# Mutating a minibinder against electron transfer flavoprotein subunit beta

The target is electron transfer flavoprotein subunit beta: MRIVVPVKYVPDIQSDRAFEDCRLVRDPSEGTLNELDEHAVEAALSIIESLDDDARAASDVVVVTMAGPDADAAVRKTFQMGVDRGVRISDEGLEGSDYAGTARTLAAAVRRLGDETPVDLVITGMAALDGLGSVVPVYLAAELGLPQLTNASELDVDTAARTARVTRDLGHVHEVLEAPLPAVVSVSDHVNQPRYPNFKLIMAARKKPVEEWSLADLDVAAETVGESGARTRTSRAEPRPPRPEAEIVVDKGEGGTALADFLIRNELV

The starting binder is: MDLRRLILEFPDGDYTVYQTIEPLTPREADAFLTFYRQNSVRVTELPAAPGETRYRFEFRDGSSVTVTVERLGRRR

This is the structural model for those sequences.
Amino acid sequence: MRIVVPVKYVPDIQSDRAFEDCRLVRDPSEGTLNELDEHAVEAALSIIESLDDDARAASDVVVVTMAGPDADAAVRKTFQMGVDRGVRISDEGLEGSDYAGTARTLAAAVRRLGDETPVDLVITGMAALDGLGSVVPVYLAAELGLPQLTNASELDVDTAARTARVTRDLGHVHEVLEAPLPAVVSVSDHVNQPRYPNFKLIMAARKKPVEEWSLADLDVAAETVGESGARTRTSRAEPRPPRPEAEIVVDKGEGGTALADFLIRNELV
Amino acid sequence: MDLRRLILEFPDGDYTVYQTIEPLTPREADAFLTFYRQNSVRVTELPAAPGETRYRFEFRDGSSVTVTVERLGRRR
């Protein structure tokens, strides 16, 4: 089983809002891992560790980040947790990439890793829902043509049935989503408690290579990414007149029904 | 190709922030709507111009985003 975990080098430069209201301020000068992505890394490691010995020996967790060399420290933190490989995607043509360019680049990396060994799962951290921090995993699932299972507070993978199941806590309602592997899953900070770095792995992680891939290595056309490939525009405006409020409402008391409709309509089941 | 524009609007202090993503395929636009529906505690369909679909998605933490999907019908 191959699990790929895209991770971000903090902070999120595409919004004034910090994920989890400034959780990014641990130590920005040291190239820290995004705290939400630590939960994704832990989820991936826990799945692999739950496998029998033969399956576990044939499995790995690969982290991928799109950043400059300063992000190697964040990748090395994942090695300290037990991650097998780290890939840093660096290219001058990536400068000024928006969410679409980021997702296209990450999708190309997932496909390249899949050419070596089929990727069964892509696990991402969950960003704040009131901004663009959450759109990269959505766009990534669309680029890969994979089902998305989002905001997991529980994640169960059945390797024999080749299914992923997530449970989501939406207040007084627990919703269950299920999809066949391969799938893209995003996890909340409620899904687990990230492990502390293992002391033995801390020492080994200093010398473990971080693989560097370019756009050329990924066969990504430079005009489809970076500033020239950007498809996102941000603007700010003074408060505008309210739009009419006449509408069709789906109440949270019907969350389970609405969830089933989403799964059927979007062919995610 | 039948293309879409996605417009996200959300409050940020005294401002309304607009983030526009274009072009999108219908599949890509639907992936965004699926994501917001999956994570909402309340979904409100808003009045929209012809060729638009508009929703307000309200989340558990009290935050919200208004999403407009527009058809880019100039691609014929």

All structures and binding changes here are computed predictions, not laboratory measurements.

1. Problem: Binder Pro11 has no steady target contact, while loop residue Leu24 rests on target Tyr139. Would P11L with L24P weaken or strengthen predicted binding relative to the reference, our best design so far? Solution: Neither, so the starting design stays. Leu11 grazes target Asp130, and Pro24 grazes target Arg231. Binder Ile21, Glu28 and Phe32 reach target Tyr99, perhaps offsetting the loop's lost contacts.

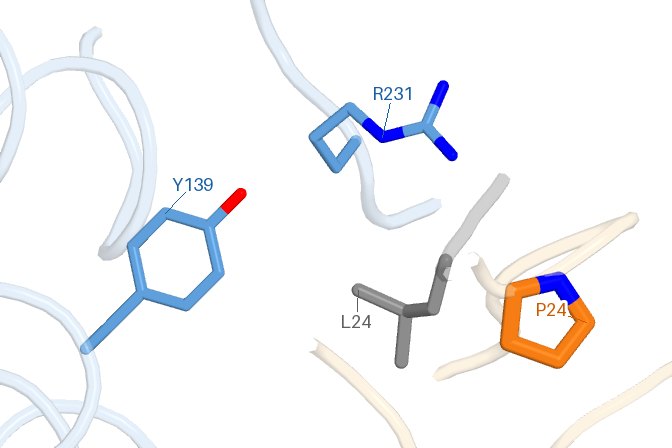
L24P near target Tyr139 and Arg231, with the old side chain gray, the new one orange and target residues blue. Here and below, any dashes link polar atoms that lie close in one sampled model; some don't hold up in repeat predictions, and the text doesn't count them.

2. Problem: On the binder's strands, Phe10 lies against target Gly131, and Gln19 touches target Leu132 and hydrogen-bonds to Thr234. How does predicted binding shift, if at all, with F10I and Q19E? Solution: It hardly moves, and neither mutation is kept. Ile10 meets target Asp130 instead. Glu19 preserves glutamine's contacts, probably because it has a similar shape and also accepts hydrogen bonds.

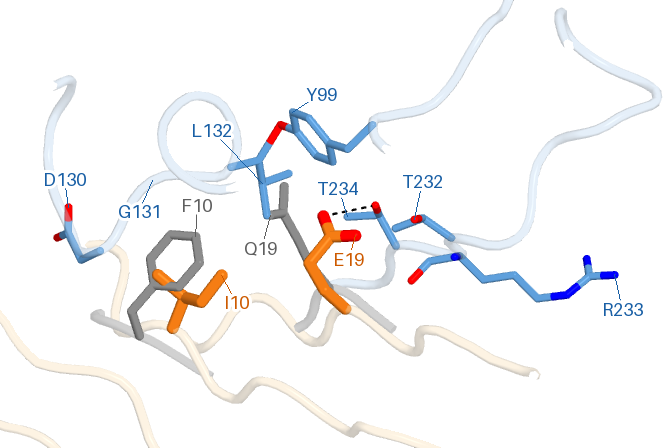
F10I and Q19E beside target Asp130, Gly131, Leu132 and Thr234.

3. Problem: Binder strand residue Leu8 touches target Leu132, and loop residue Glu22 pairs backbones with target Arg231. Do L8A and E22L give a firmer predicted hold than the reference? Solution: No, about as firm, so the reference stands. Leu22 only brushes Arg231, but Ala8 still reaches Leu132 and binder Ile21 joins it, which may compensate.

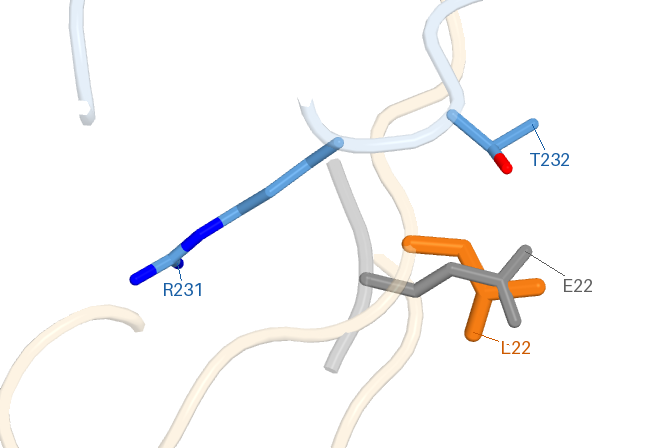
E22L next to target Arg231 and Thr232.

4. Problem: Binder strand residues Pro11 and Arg71 both lack steady target contacts. Would P11D with R71N make predicted binding worse or better? Solution: Better, and this variant becomes the reference. Asp11 forms a salt bridge with target Arg240, while Asn71 stays off the interface. Pairing opposite charges is a plausible reason, although neither mutation is tested alone.

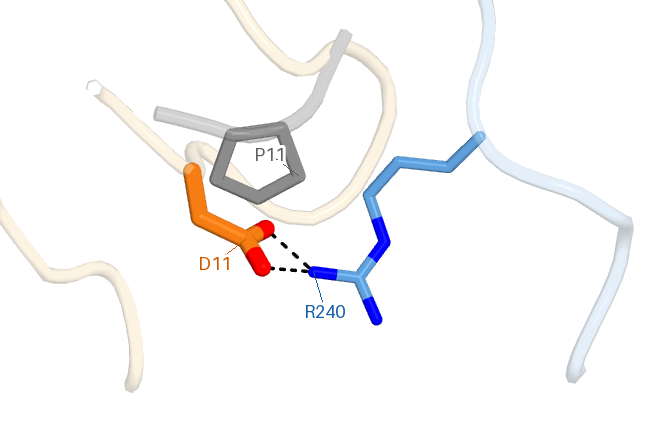
P11D beside target Arg240, with the old binder laid onto the new pose.

5. Problem: Binder helix residue Asn39 touches target Leu129 and hydrogen-bonds to Thr150 and Arg168. What does N39Y do to predicted binding? Solution: It falls, and Asn39 stays. The variant has no reliable pose, so its contacts are unknown. A bulky ring probably cannot reproduce the short amide's hydrogen bonds.

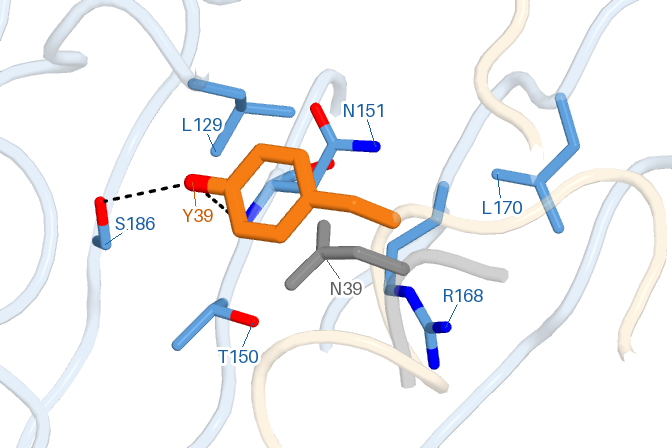
N39Y among target Leu129, Thr150, Asn151 and Arg168.

6. Problem: On the binder's helix, Phe32 sits against target Val135, Val138 and Tyr139, while Tyr36 skims Asp130 and Gly131. Is the modelled hold firmer with F32I and Y36L? Solution: No, it is much the same, and the reference is unchanged. The binder repositions, leaving Ile32 on target Tyr139 and Leu36 on target Leu132. Smaller hydrophobic side chains appear tolerable here.

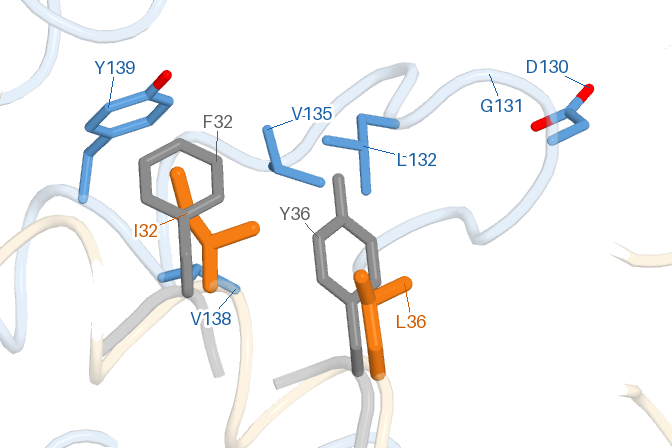
F32I and Y36L near target Leu132, Val135, Val138 and Tyr139.

7. Problem: Binder Phe10 now covers target Gly131 and Leu132. Would F10R hurt or help predicted binding? Solution: It hurts, so Phe10 remains. Arg10 hydrogen-bonds to the backbone of target Asp130 but leaves Gly131 and Leu132, and the pose moves. The new polar contact seemingly cannot repay the lost nonpolar packing.

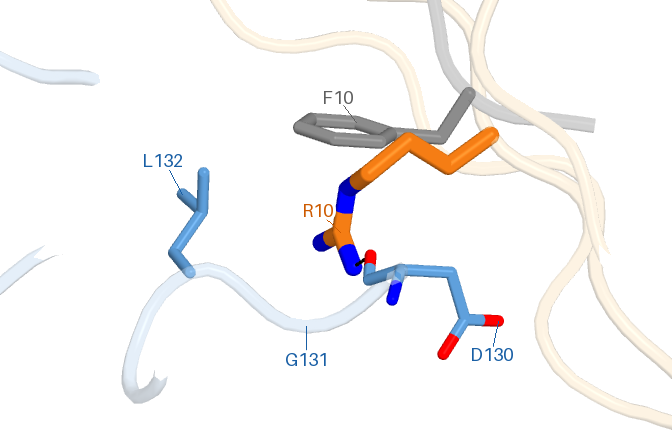
F10R beside target Asp130, Gly131 and Leu132.

8. Problem: Binder strand residue Ile21 leans on target Arg231 and Thr232, while helix residue Arg37 has no steady partner. Which way, if any, does predicted binding move with I21W and R37G? Solution: Downward, and both are dropped. No trustworthy pose emerges. Tryptophan might crowd the strand's edge, or glycine might loosen the helix, but the two effects cannot be separated.

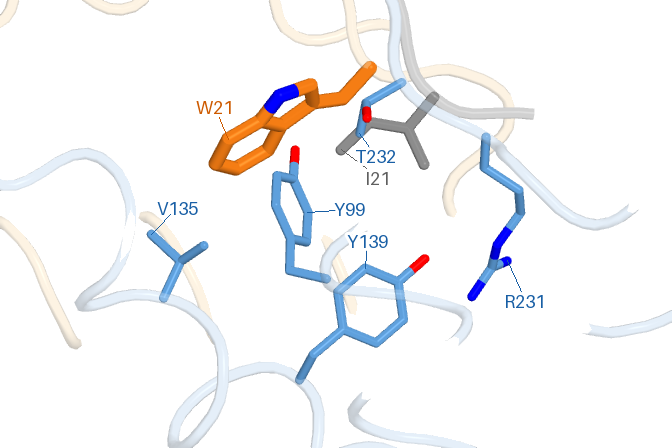
I21W near target Tyr139, Arg231 and Thr232.

9. Problem: Binder helix residue Phe35 nestles against target Ala127, Val138 and Thr150. Does F35M tighten the predicted grip? Solution: No, it is far weaker, and Phe35 stays. The complex cannot be placed with confidence. Methionine is also hydrophobic, so this site probably needs the size and rigid shape of a ring.

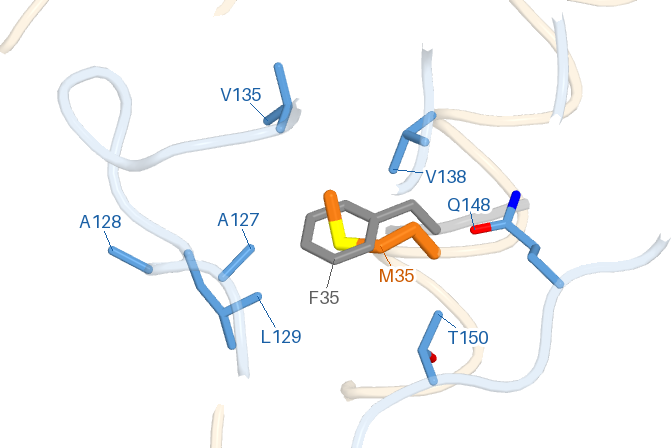
F35M among target Ala127, Leu129, Val138 and Thr150.

10. Problem: Binder helix residue Arg27 touches target Ala142 and Gly145 and hydrogen-bonds to the Ala142 backbone, while strand residue Arg42 has no steady contact. Would R27W with R42Y be predicted to bind worse or better? Solution: Worse, so both arginines remain. The pose changes, Trp27 scarcely reaches Ala142, and Tyr42 finds no partner. Losing Arg27's hydrogen bond may contribute.

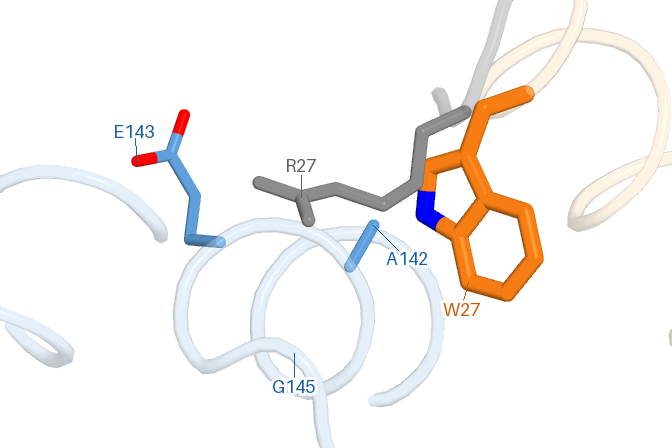
R27W near target Ala142, Glu143 and Gly145.

11. Problem: Binder Phe10 contacts target Gly131 and Leu132, and loop residue Asp14 pairs backbones with target Arg240. How does computed binding respond to F10M and D14Y? Solution: It declines, and the reference holds. In a shifted pose, Met10 keeps only Leu132, while Tyr14 retains the backbone bond. Thinner packing or the loss of a negative charge near Arg240 could be responsible.

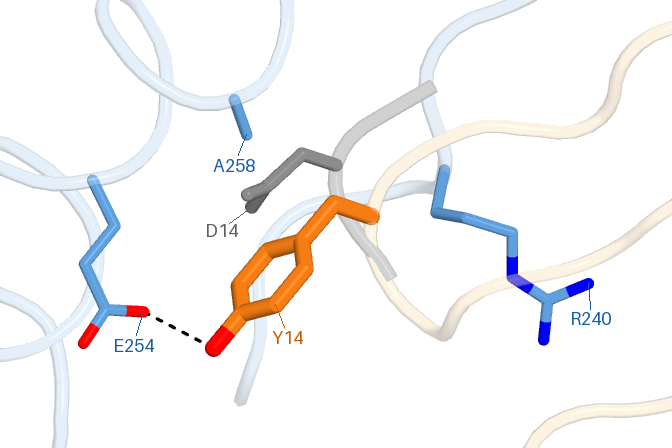
D14Y beside target Arg240.

12. Problem: Binder strand residue Val17 touches target Leu132. Helix residue Ala31 touches target Val138, and its backbone hydrogen-bonds to target Gln148. Do V17Q and A31K secure the target more firmly in the model? Solution: No, less firmly, and both are discarded. The pose is too uncertain to read. Each mutation puts a longer polar side chain against a hydrophobic residue, so either might be costly.

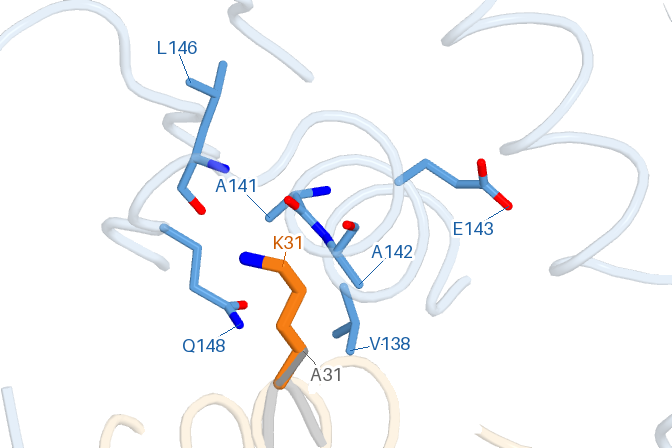
A31K near target Val138, Ala142 and Gln148, with the variant laid onto the earlier pose.

13. Problem: Binder Phe32 rests on target Val135, Val138 and Tyr139, while strand residue Val69 has no steady target contact. Would F32I with V69I worsen or improve predicted binding? Solution: It improves greatly, making this the reference. Ile32 keeps only Tyr139, and Ile69 remains off the interface. Binder Phe10, Gln19 and Phe35 gain contacts with target Leu129, Gly131 and Ala128, respectively. The binder may seat better against that loop, but F32I with Y36L changed little, so F32I alone cannot take the credit.

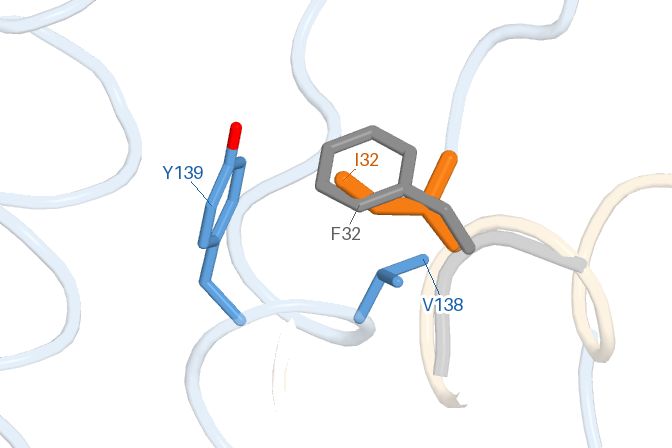
F32I beside target Val138 and Tyr139, with the old binder laid onto the new pose.

14. Problem: On the binder's second strand, Thr16 pairs backbones with target Ala237, and Gln19 hydrogen-bonds to target Thr234 and the Gly131 backbone. Where do T16I and Q19V take predicted binding? Solution: Far downward, and neither is kept. Ile16 pairs with target Glu238 instead, suggesting the strand has slipped, while Val19 merely touches target Leu132. Unlike the earlier glutamate, valine has no side-chain hydrogen bonds to offer, which may explain part of the loss.

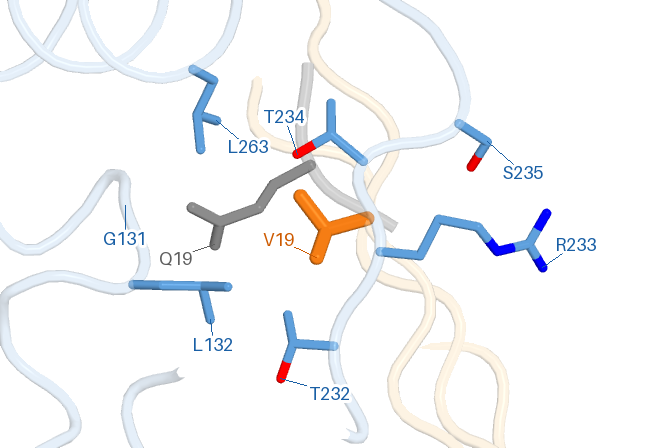
Q19V near target Gly131, Leu132, Thr232 and Thr234.

15. Problem: Binder Leu24 grazes target Tyr139 and Arg231, while Phe35 contacts target Ala127, Ala128, Leu129, Val138 and Thr150. Is the predicted hold firmer with L24E and F35L? Solution: No, it is far weaker, so the reference stays. In an altered pose, Glu24 forms a salt bridge with target Arg104 but sits near the like-charged Glu143. Leu35 trades both alanines for target Ser134 and Val135. Losing the ring is a likely cause, given F35M, though Glu24 may share the blame.

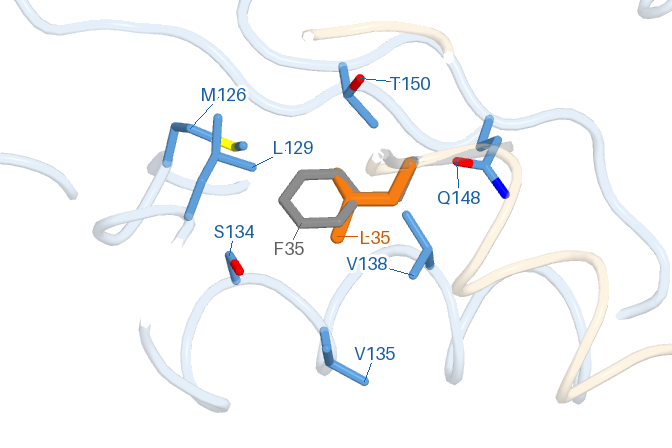
F35L among target Leu129, Ser134, Val135, Val138 and Thr150.

16. Problem: Binder loop residue Asp12 has no steady target contact. Would D12F make predicted binding worse or better? Solution: Better, and it joins the reference. Phe12 settles against target Asp130, binder Glu9 regains a salt bridge with target Arg240, and binder Arg27 again hydrogen-bonds to target Ala142. The ring probably helps by adding packing and removing a negative charge from an acidic neighborhood.

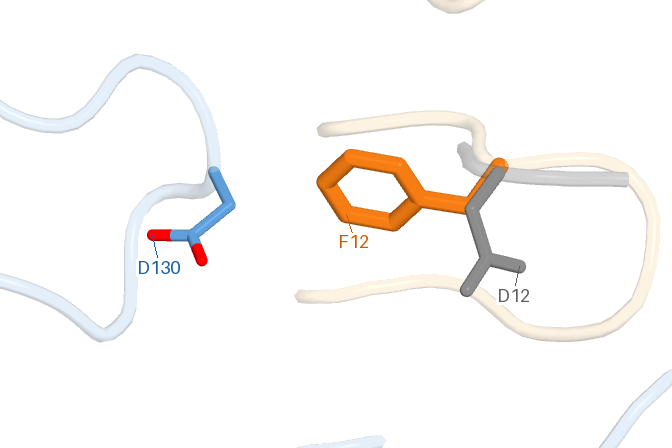
D12F beside target Asp130.

The best design carries P11D, D12F, F32I, V69I and R71N. It has a confidently modelled interface and is predicted to bind far better than the start.

Its sequence is: MDLRRLILEFDFGDYTVYQTIEPLTPREADAILTFYRQNSVRVTELPAAPGETRYRFEFRDGSSVTVTIENLGRRR

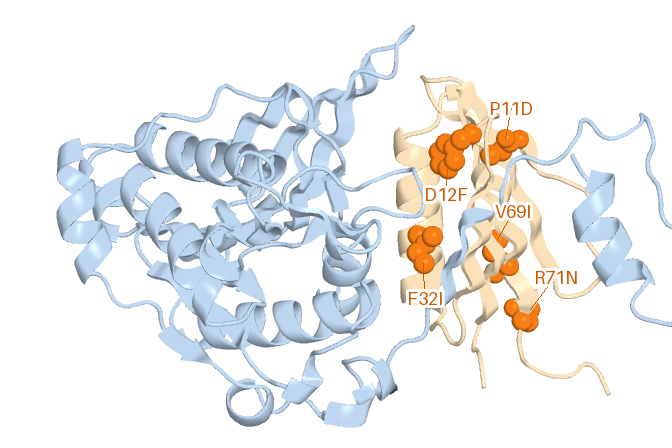
The final complex, with the target pale blue, the binder pale orange and mutated side chains as orange spheres.

The predictions favor a binder whose strand and adjoining loop, from Thr16 to Glu22, pair backbones with target residues 231 to 237. Binder position 19 seems to need a hydrogen-bonding side chain for target Thr234. Hydrophobic binder residues at 10, 12 and 17 cover the target loop from Leu129 to Leu132, and acidic residues near target Arg240 appear welcome, although Glu9 rather than Asp11 makes the final salt bridge.

On the binder's helix, the predictions favor Phe35 between that target loop, Val138 and Thr150, with the amides of Gln38 and Asn39 bonding to target Thr150. Isoleucine suffices at 32, and Arg27 and the small Ala31 look worth keeping. The clearest things to avoid are losing the ring at 35, adding a bulky one at 39 and placing arginine at 10. Paired mutations also caution against valine at 19, tryptophan at 21 and long polar side chains at 17 and 31.